The target is a bacterial BrnT family toxin: MKIEFDSNKSEKNSQERGLPFDNVKAFDWQTAVIIPDVRFDYPEPRLTATGFIDERLYVICFTLIAQGISVISFRKANKREVKKYEQQKSFSR

The starting binder is a nanobody, numbered sequentially along its chain: QLQLVESGGGLVQAGGSMRLSCAASRNIDEDLSGWHRQAPGKQRELVAKIQFIFIYYADSVKGRFTISRDNTKNTVYLQMNSLKVEDTAVYYCAAYDYTPEKVYWGQGTQVTVSS

Structure prediction before any mutation:
């Protein structure tokens, strides 16, 4: 799967959160919970994925591209997102 | 309300092929759906799932099974090739609905692989 991103956004995220977007390569998509972002009428679908890197949950906002994804944002999951993940994980077991 | 109806199960000899179908009562678009199975005396296990471009298989079926979706028919398929006796199970279709946030299950279809 191809992973694309804006290098300036990745550098800013690295400085502010310690999370360069390149770390998304280690994200476990198999057990991730993926939800469409319907807050706005975006010109292209926006999605959020909650899933593990190692033993911690993260959230990736992204769009689909021809052979992969384009990363918009990347951060640690908050408590509400962890709870939502737990509620949905039974589908993936 | 989302209803899922499996079809295509039955008896097949080892090495054979079979395609399961799961018809949804309404459009499920690119949302999460998939197949689970439960063999006698075992717990139900994920076989395959599909959501948008993301497709995943259990290690025991990789290279033999293929999940696909036809959104014009609201149907999810499981193509099963090179079937083995250990693939004998009841196969369940599942789909996730975001509103409400709930997993829906079909009634199941029996697949029996004889040697």
């Amino acid at each position: 799967m191809k992973i694309e991103f804006d290098s300036n956004k990745s550098e800013k995220n690295s400085q502010e959160r310690g999370l360069p977007f390149d770390n998304v390569k280690a994200f476990d998509w198999q057990t991730a919970v993926i939800i469409p972002d319907v807050r706005f009428d975006y010109p292209e679908p926006r999605l959020t994925a909650t899933g593990f890197i190692d033993e911690r949950l993260y959230v990736i906002c992204f769009t689909l591209i021809a052979q992969g994804i384009s990363v918009i944002s990347f951060r640690k999951a908050n408590k509400r997102e962890v709870k939502k993940y737990e509620q949905q994980k039974s589908f993936s077991r | 309300q989302l209803q899922l109806v499996e079809s295509g199960g039955g008896l097949v000899q080892a090495g054979g092929s079979m395609r399961l179908s799961c018809a949804a009562s309404r459009n499920i678009d690119e949302d999460l759906s998939g197949w689970h199975r439960q063999a006698p005396g075992k717990q139900r296990e994920l076989v395959a799932k599909i959501q948008f471009i993301f497709i995943y298989y259990a290690d025991s079926v990789k290279g033999r099974f293929t999940i696909s979706r036809d959104n014009t028919k609201n149907t999810v398929y499981l193509q099963m090739n090179s079937l083995k006796v250990e693939d004998t199970a009841v196969y369940y279709c599942a789909a996730y609905d975001y509103t409400p946030e709930k997993v829906y299950w079909g009634q199941g279809t029996q697949v029996t692989v004889s040697s």

All structures and outcomes here are computational predictions, not measurements.

For the I53V mutant, we expect weaker binding than for the reference (the best design so far, initially the starting nanobody). I53, in the binder's CDR2, rests against target L64 and G68. Valine is one carbon shorter and may reach them less well, although the mutant has no reliable model to confirm this.

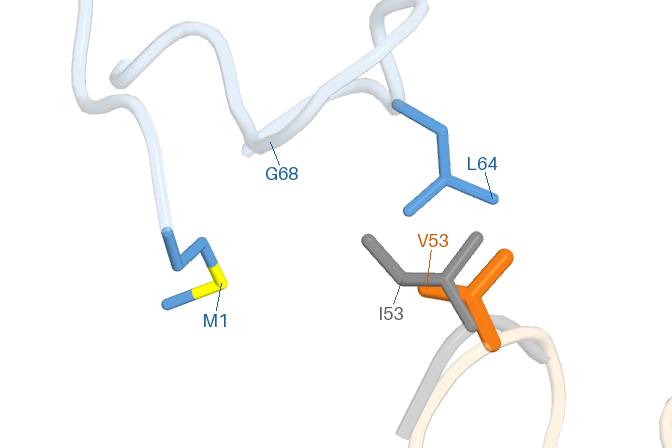
I53V near target M1, L64 and G68, with the old side chain gray, the new one orange and target residues blue. These views use one predicted model apiece and draw its polar contacts as dashes; the text follows the consensus of the predictions, so the two can differ.

The binder bearing F54I/A95G falls far below the reference in predicted binding. Its F54, in CDR2, normally sits among target M1, W29, I34 and F62, whereas A95 in CDR3 only grazes target F91. Losing an aromatic ring from that hydrophobic cluster is the likelier cause, but the substitutions come together and the mutant cannot be placed with confidence.

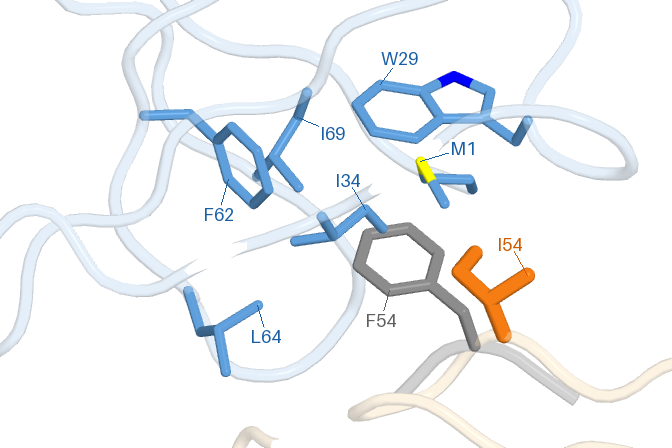
F54I among target M1, W29, I34 and F62.

With F54E/V103I, the binder is predicted to hold the target much less strongly. Glutamate would bring a charge into the hydrophobic surroundings of binder F54, which is usually costly. V103I also enlarges a CDR3 side chain lying against target F91. No dependable structure emerges, and the two effects cannot be separated.

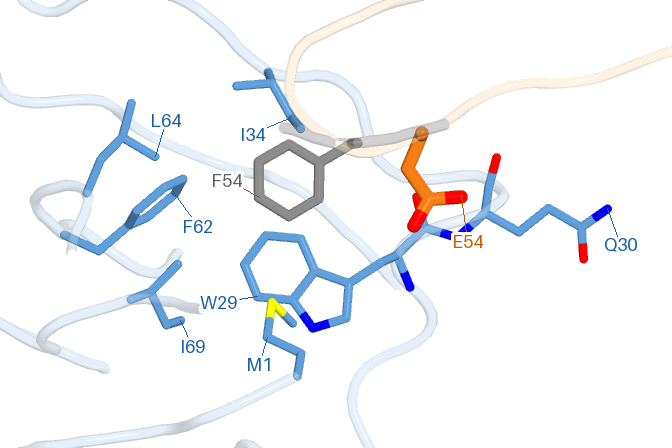
F54E with target M1, W29, Q30, I34 and F62.

Under I53M, the modelled interaction is essentially unaffected, so the reference stays. Methionine keeps the contacts with target L64 and G68 and also reaches target M1. Nearby, binder F54 gains target L64 while binder F52 loses target I34, so the changes may simply balance.

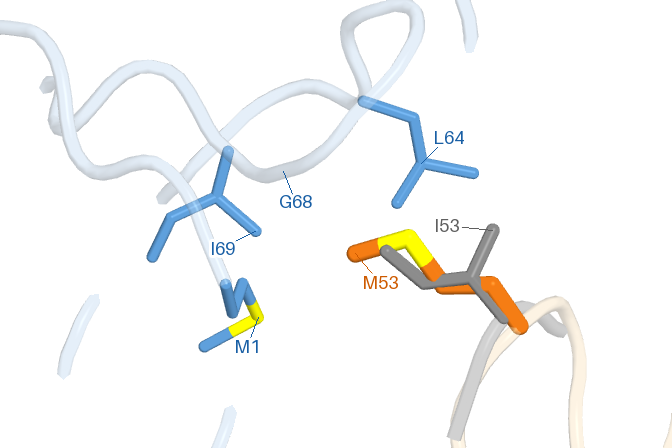
I53M beside target M1, L64, G68 and I69.

I53Y/A95W/E101Q against the reference is a predicted tie, and none is kept. Binder Y53 retains target L64 and G68 and adds a hydrogen bond to the G68 backbone. In CDR3, W95 still hardly meets target F91, and Q101 trades a salt bridge with target K84 for packing against Q88. Binder F52 loses target I34 and P36, which may offset any gain.

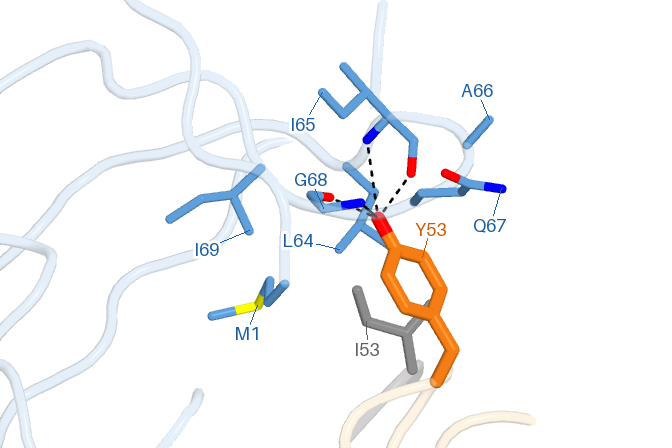
I53Y alongside target M1 and the stretch from L64 to I69.

For L32Y/F54G/Y56T, we expect far weaker binding than the reference's. Glycine removes the binder's F54 ring altogether, threonine shortens the CDR2 residue lying on target Q30, and tyrosine enlarges a CDR1 residue touching target F91. The bound arrangement is uncertain, but an emptied hydrophobic site is a plausible contributor.

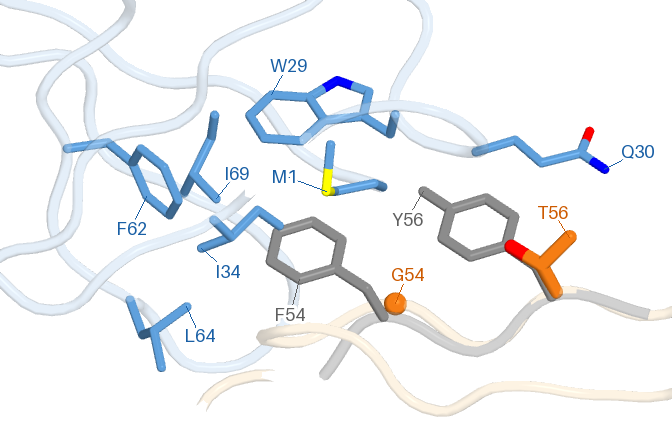
F54G/Y56T laid onto the earlier design's pose, with target M1, W29, Q30, I34 and F62.

The Q51V/A94F/V103L mutant greatly underperforms the reference in the prediction. Binder Q51, in CDR2, packs against target I34 and hydrogen-bonds to its backbone, a bond that a valine side chain cannot make. In CDR3, A94 and V103 both touch target F91, so enlarging them could crowd it. Without a trustworthy model, either explanation remains open.

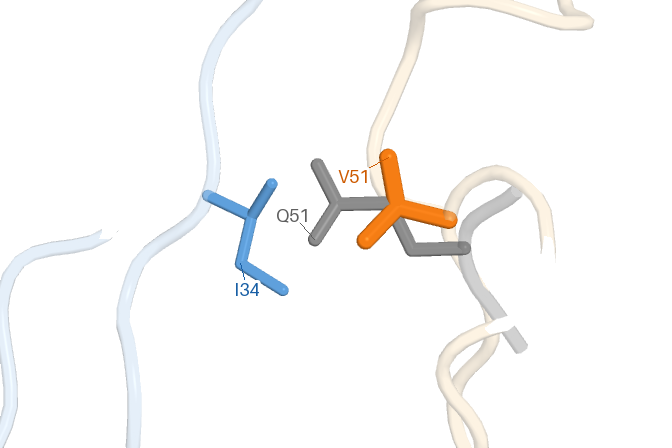
Q51V next to target I34.

If the binder carries L32M/Q51Y/F52L, it is expected to bind less strongly. The substitutions alter its contact with target F91, replace the glutamine bonded to target I34, and remove a CDR2 ring spanning target I34, P36, L47 and L64. Leucine may cover that patch less well, but the complex is too uncertain to assign blame.

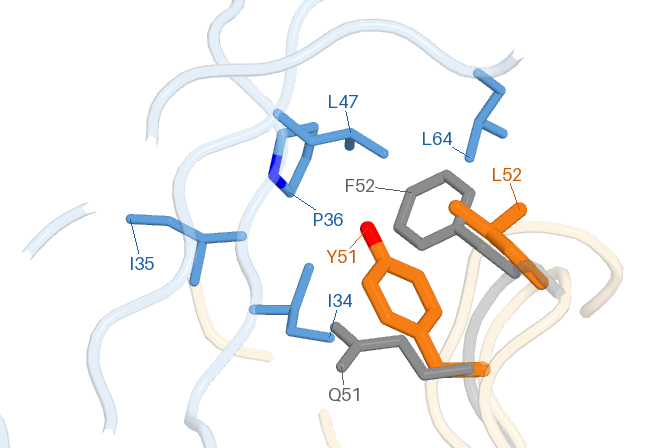
Q51Y/F52L with target I34, I35, P36, L47 and L64.

With Y98F, the computed interaction is favoured, and this mutant becomes the reference. The CDR3 ring gives up its hydrogen bond to the target I34 backbone but now packs on I34 as well as I35 and P36. Binder E30 also gains target P36, while binder K49 loses its hydrogen bond to target S92 and binder E101 its salt bridge to target K84. Closer packing along this nonpolar strand may outweigh the polar losses.

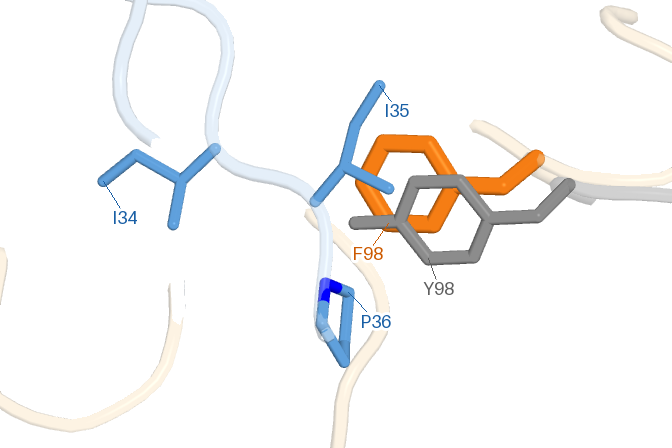
Y98F against target I34, I35 and P36.

Comparing E101D with the reference, the predicted advantage goes to the reference. Binder E101 now both packs against target Q88 and hydrogen-bonds to it. The shorter aspartate keeps the bond and forms a salt bridge with target K84, but loses the packing. These contacts do not clearly explain the decline.

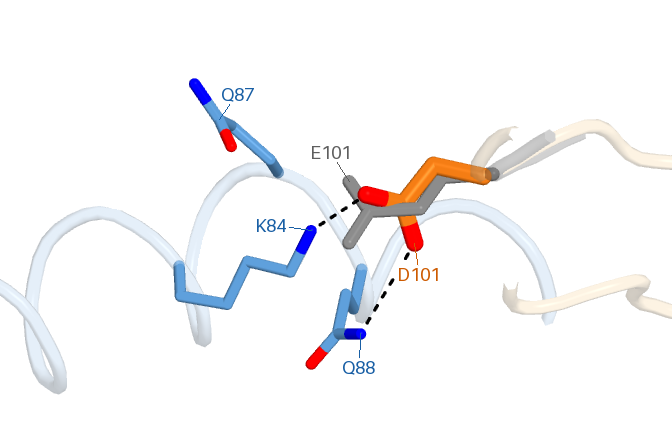
E101D near target K84, Q87 and Q88.

For G34M/A94W, we expect binding to be weaker than the reference's. Binder M34, in CDR1, reaches target S92, but W94 has no consistent contact where alanine touched target F91. Among other shifts, binder K49 comes close to target K89. Lost packing and repulsion between these lysines may outweigh the gains, which include a salt bridge from binder E101 to target K84.

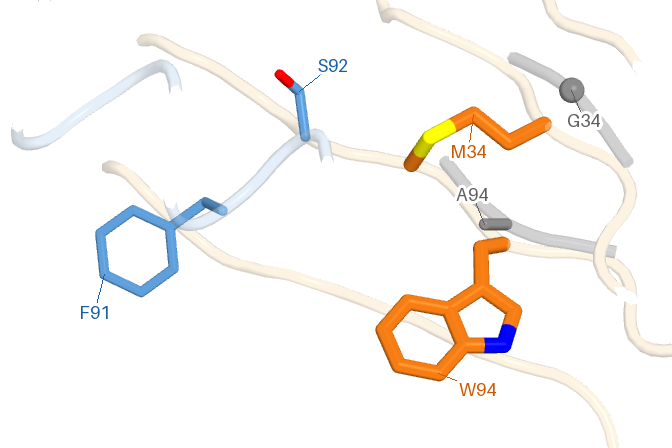
G34M/A94W with target F91 and S92.

The binder bearing Y96F is predicted to perform far worse than the reference. Y96, in CDR3, lies against target Q88 and F91, and removing just its hydroxyl leaves no convincing bound model. Its hydrogen bond to Q88 in the starting design is already absent from the reference, so the contacts do not account for so large a drop.

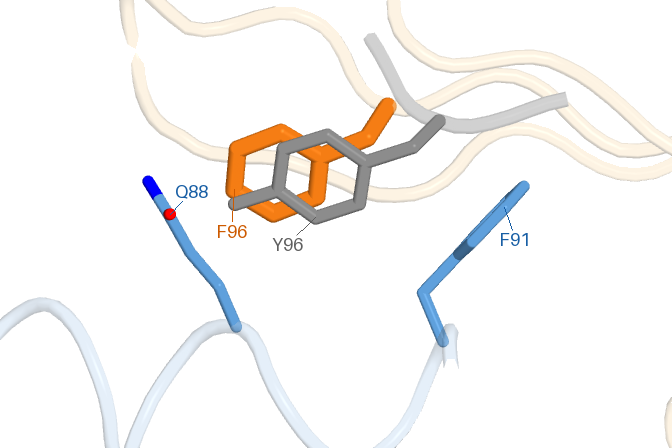
Y96F beside target Q88 and F91.

Given L32W/A95I, the binder is modelled to bind less strongly. Its L32 packs against target F91, whereas tryptophan loses that contact and only brushes target A32. Binder I95 also lacks the marginal contact that alanine had with F91. Poorer enclosure of this target ring is a reasonable explanation.

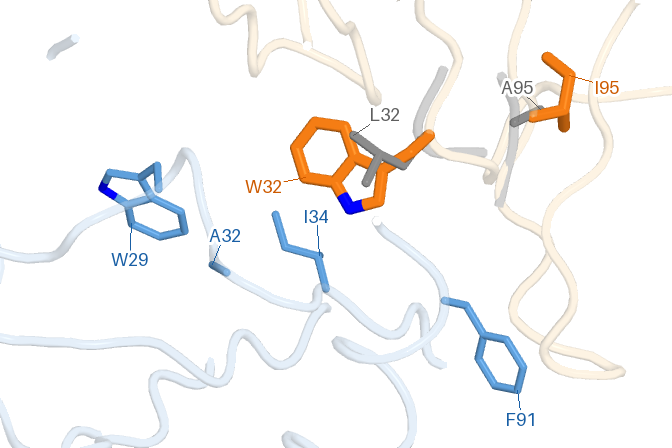
L32W/A95I with target W29, A32, I34 and F91.

Under Y96W/E101D, predicted binding improves, and both substitutions enter the reference. Binder W96 keeps target Q88 and F91 and extends to V33 and I35, linking the target's C-terminal tail to its strand. Binder D101 packs on Q88 without the former hydrogen bond, and binder K49 regains its bond to target S92. Since E101D alone is unfavourable, the larger ring probably drives the gain, although Y96W is not tested by itself.

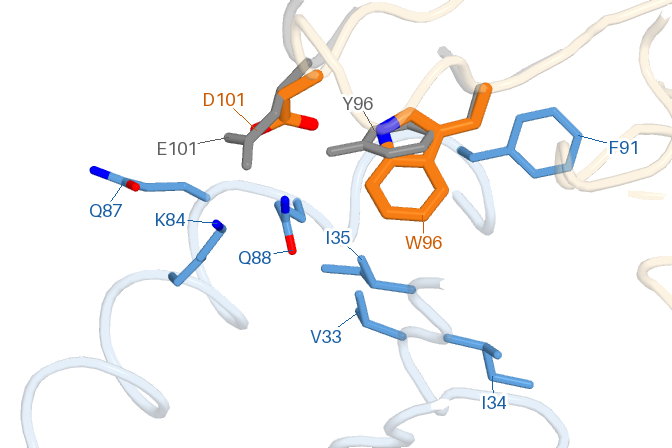
Y96W/E101D among target V33, I35, K84, Q88 and F91.

Between F52Y/F98H/V103T and the reference, the computed advantage goes to the mutant, and all three are carried forward. Binder Y52 holds target I34, L47 and L64 but loses P36, as does binder E30. Binder H98 preserves the packing on target I35 and P36, while T103 only skims target K89, S90 and F91. More polar side chains may suit partly exposed positions, but the contacts neither explain the gain nor single out a substitution.

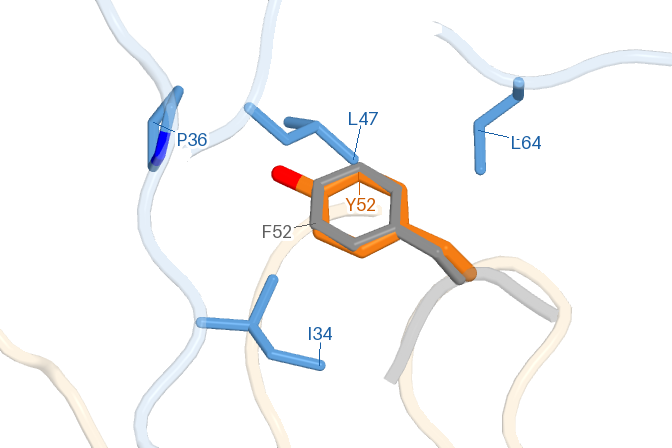
F52Y against target I34, P36, L47 and L64.

For I53S/F54M/D101Y, we expect much weaker binding than the reference's. Binder S53 loses target G68 and scarcely reaches L64. Binder M54 keeps target W29, I34 and F62 but exchanges M1 for L64, and binder Y52 loses target I34. Binder Y101 hydrogen-bonds to target K84 in place of the K89 backbone. Thinner hydrophobic packing by CDR2 is a likely contributor, though the CDR3 change may matter too.

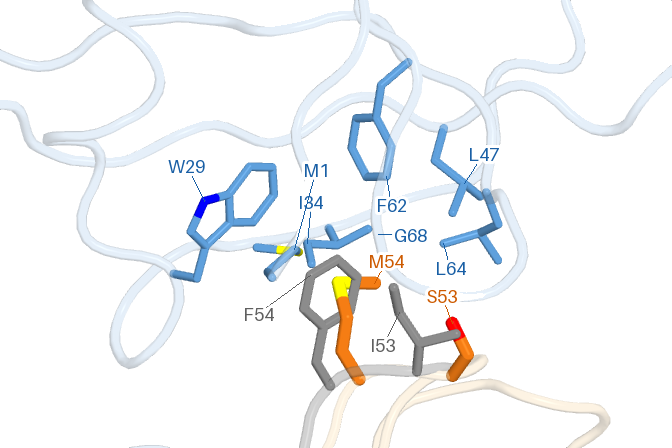
I53S/F54M with target M1, W29, I34, F62, L64 and G68.

The binder bearing S33V outperforms the reference in predicted binding and replaces it. This CDR1 position makes only glancing contact with target F91 before and after, so the benefit appears indirect. Binder L32 gains packing on target S92 and binder K49 bonds to the S92 backbone, while framework H36 loses its bond to the target F91 backbone. The β-branched valine may help position its neighbours.

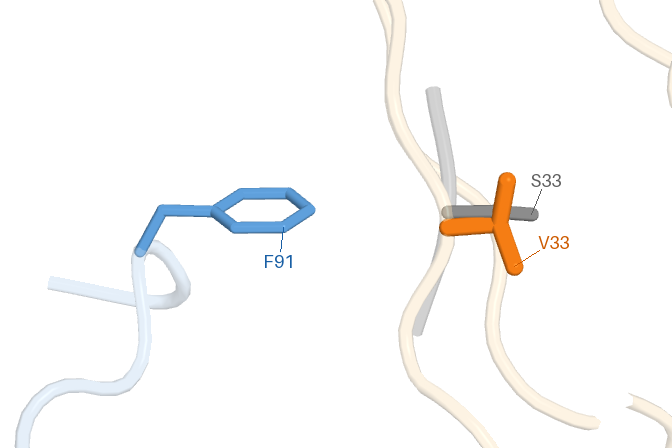
S33V near target F91.

The best design overall carries S33V/F52Y/Y96W/Y98H/E101D/V103T and is predicted to bind far better than the start, with a confidently modelled interface: QLQLVESGGGLVQAGGSMRLSCAASRNIDEDLVGWHRQAPGKQRELVAKIQYIFIYYADSVKGRFTISRDNTKNTVYLQMNSLKVEDTAVYYCAAWDHTPDKTYWGQGTQVTVSS

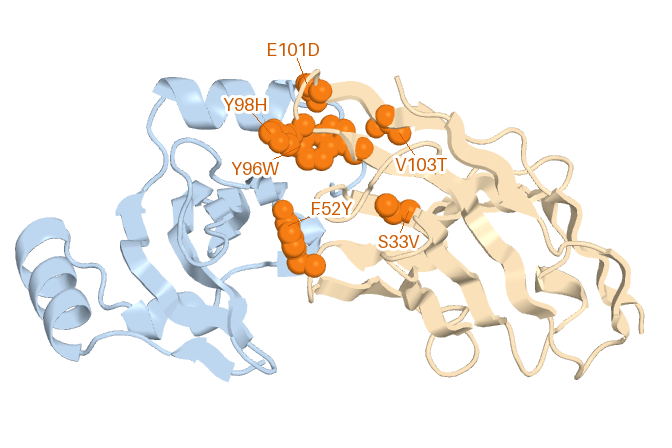
The final complex, with the target pale blue, the binder pale orange and side chains that differ from the start as orange spheres.

The predictions favour a binder that covers the target's hydrophobic patch with CDR2. Binder F54 sits among target M1, W29, I34 and F62, and every mutant replacing it fares far worse, though always with other substitutions present. Binder position 53 appears to need a sizeable side chain against target L64 and G68: methionine matches isoleucine, while valine falls short. The favoured designs also keep an aromatic ring at binder position 52 and the bond from Q51 to the target I34 backbone.

In CDR3, the predictions favour tryptophan at 96, spanning target V33, I35 and F91, and a ring at 98 over target I35 and P36, where the tyrosine hydroxyl is dispensable. Target F91 is surrounded by binder L32, H36, L46, K49, A94, W96 and T103, with valine preferred nearby at binder position 33. In the final model, binder D101 and T103 also hydrogen-bond to the target K89 backbone.

The predictions argue against smaller or charged replacements for binder F54, phenylalanine at 96, and bulky aromatics at 32 or 94, which appear only in losing combinations. A salt bridge to target K84 does not seem worth a loss of packing.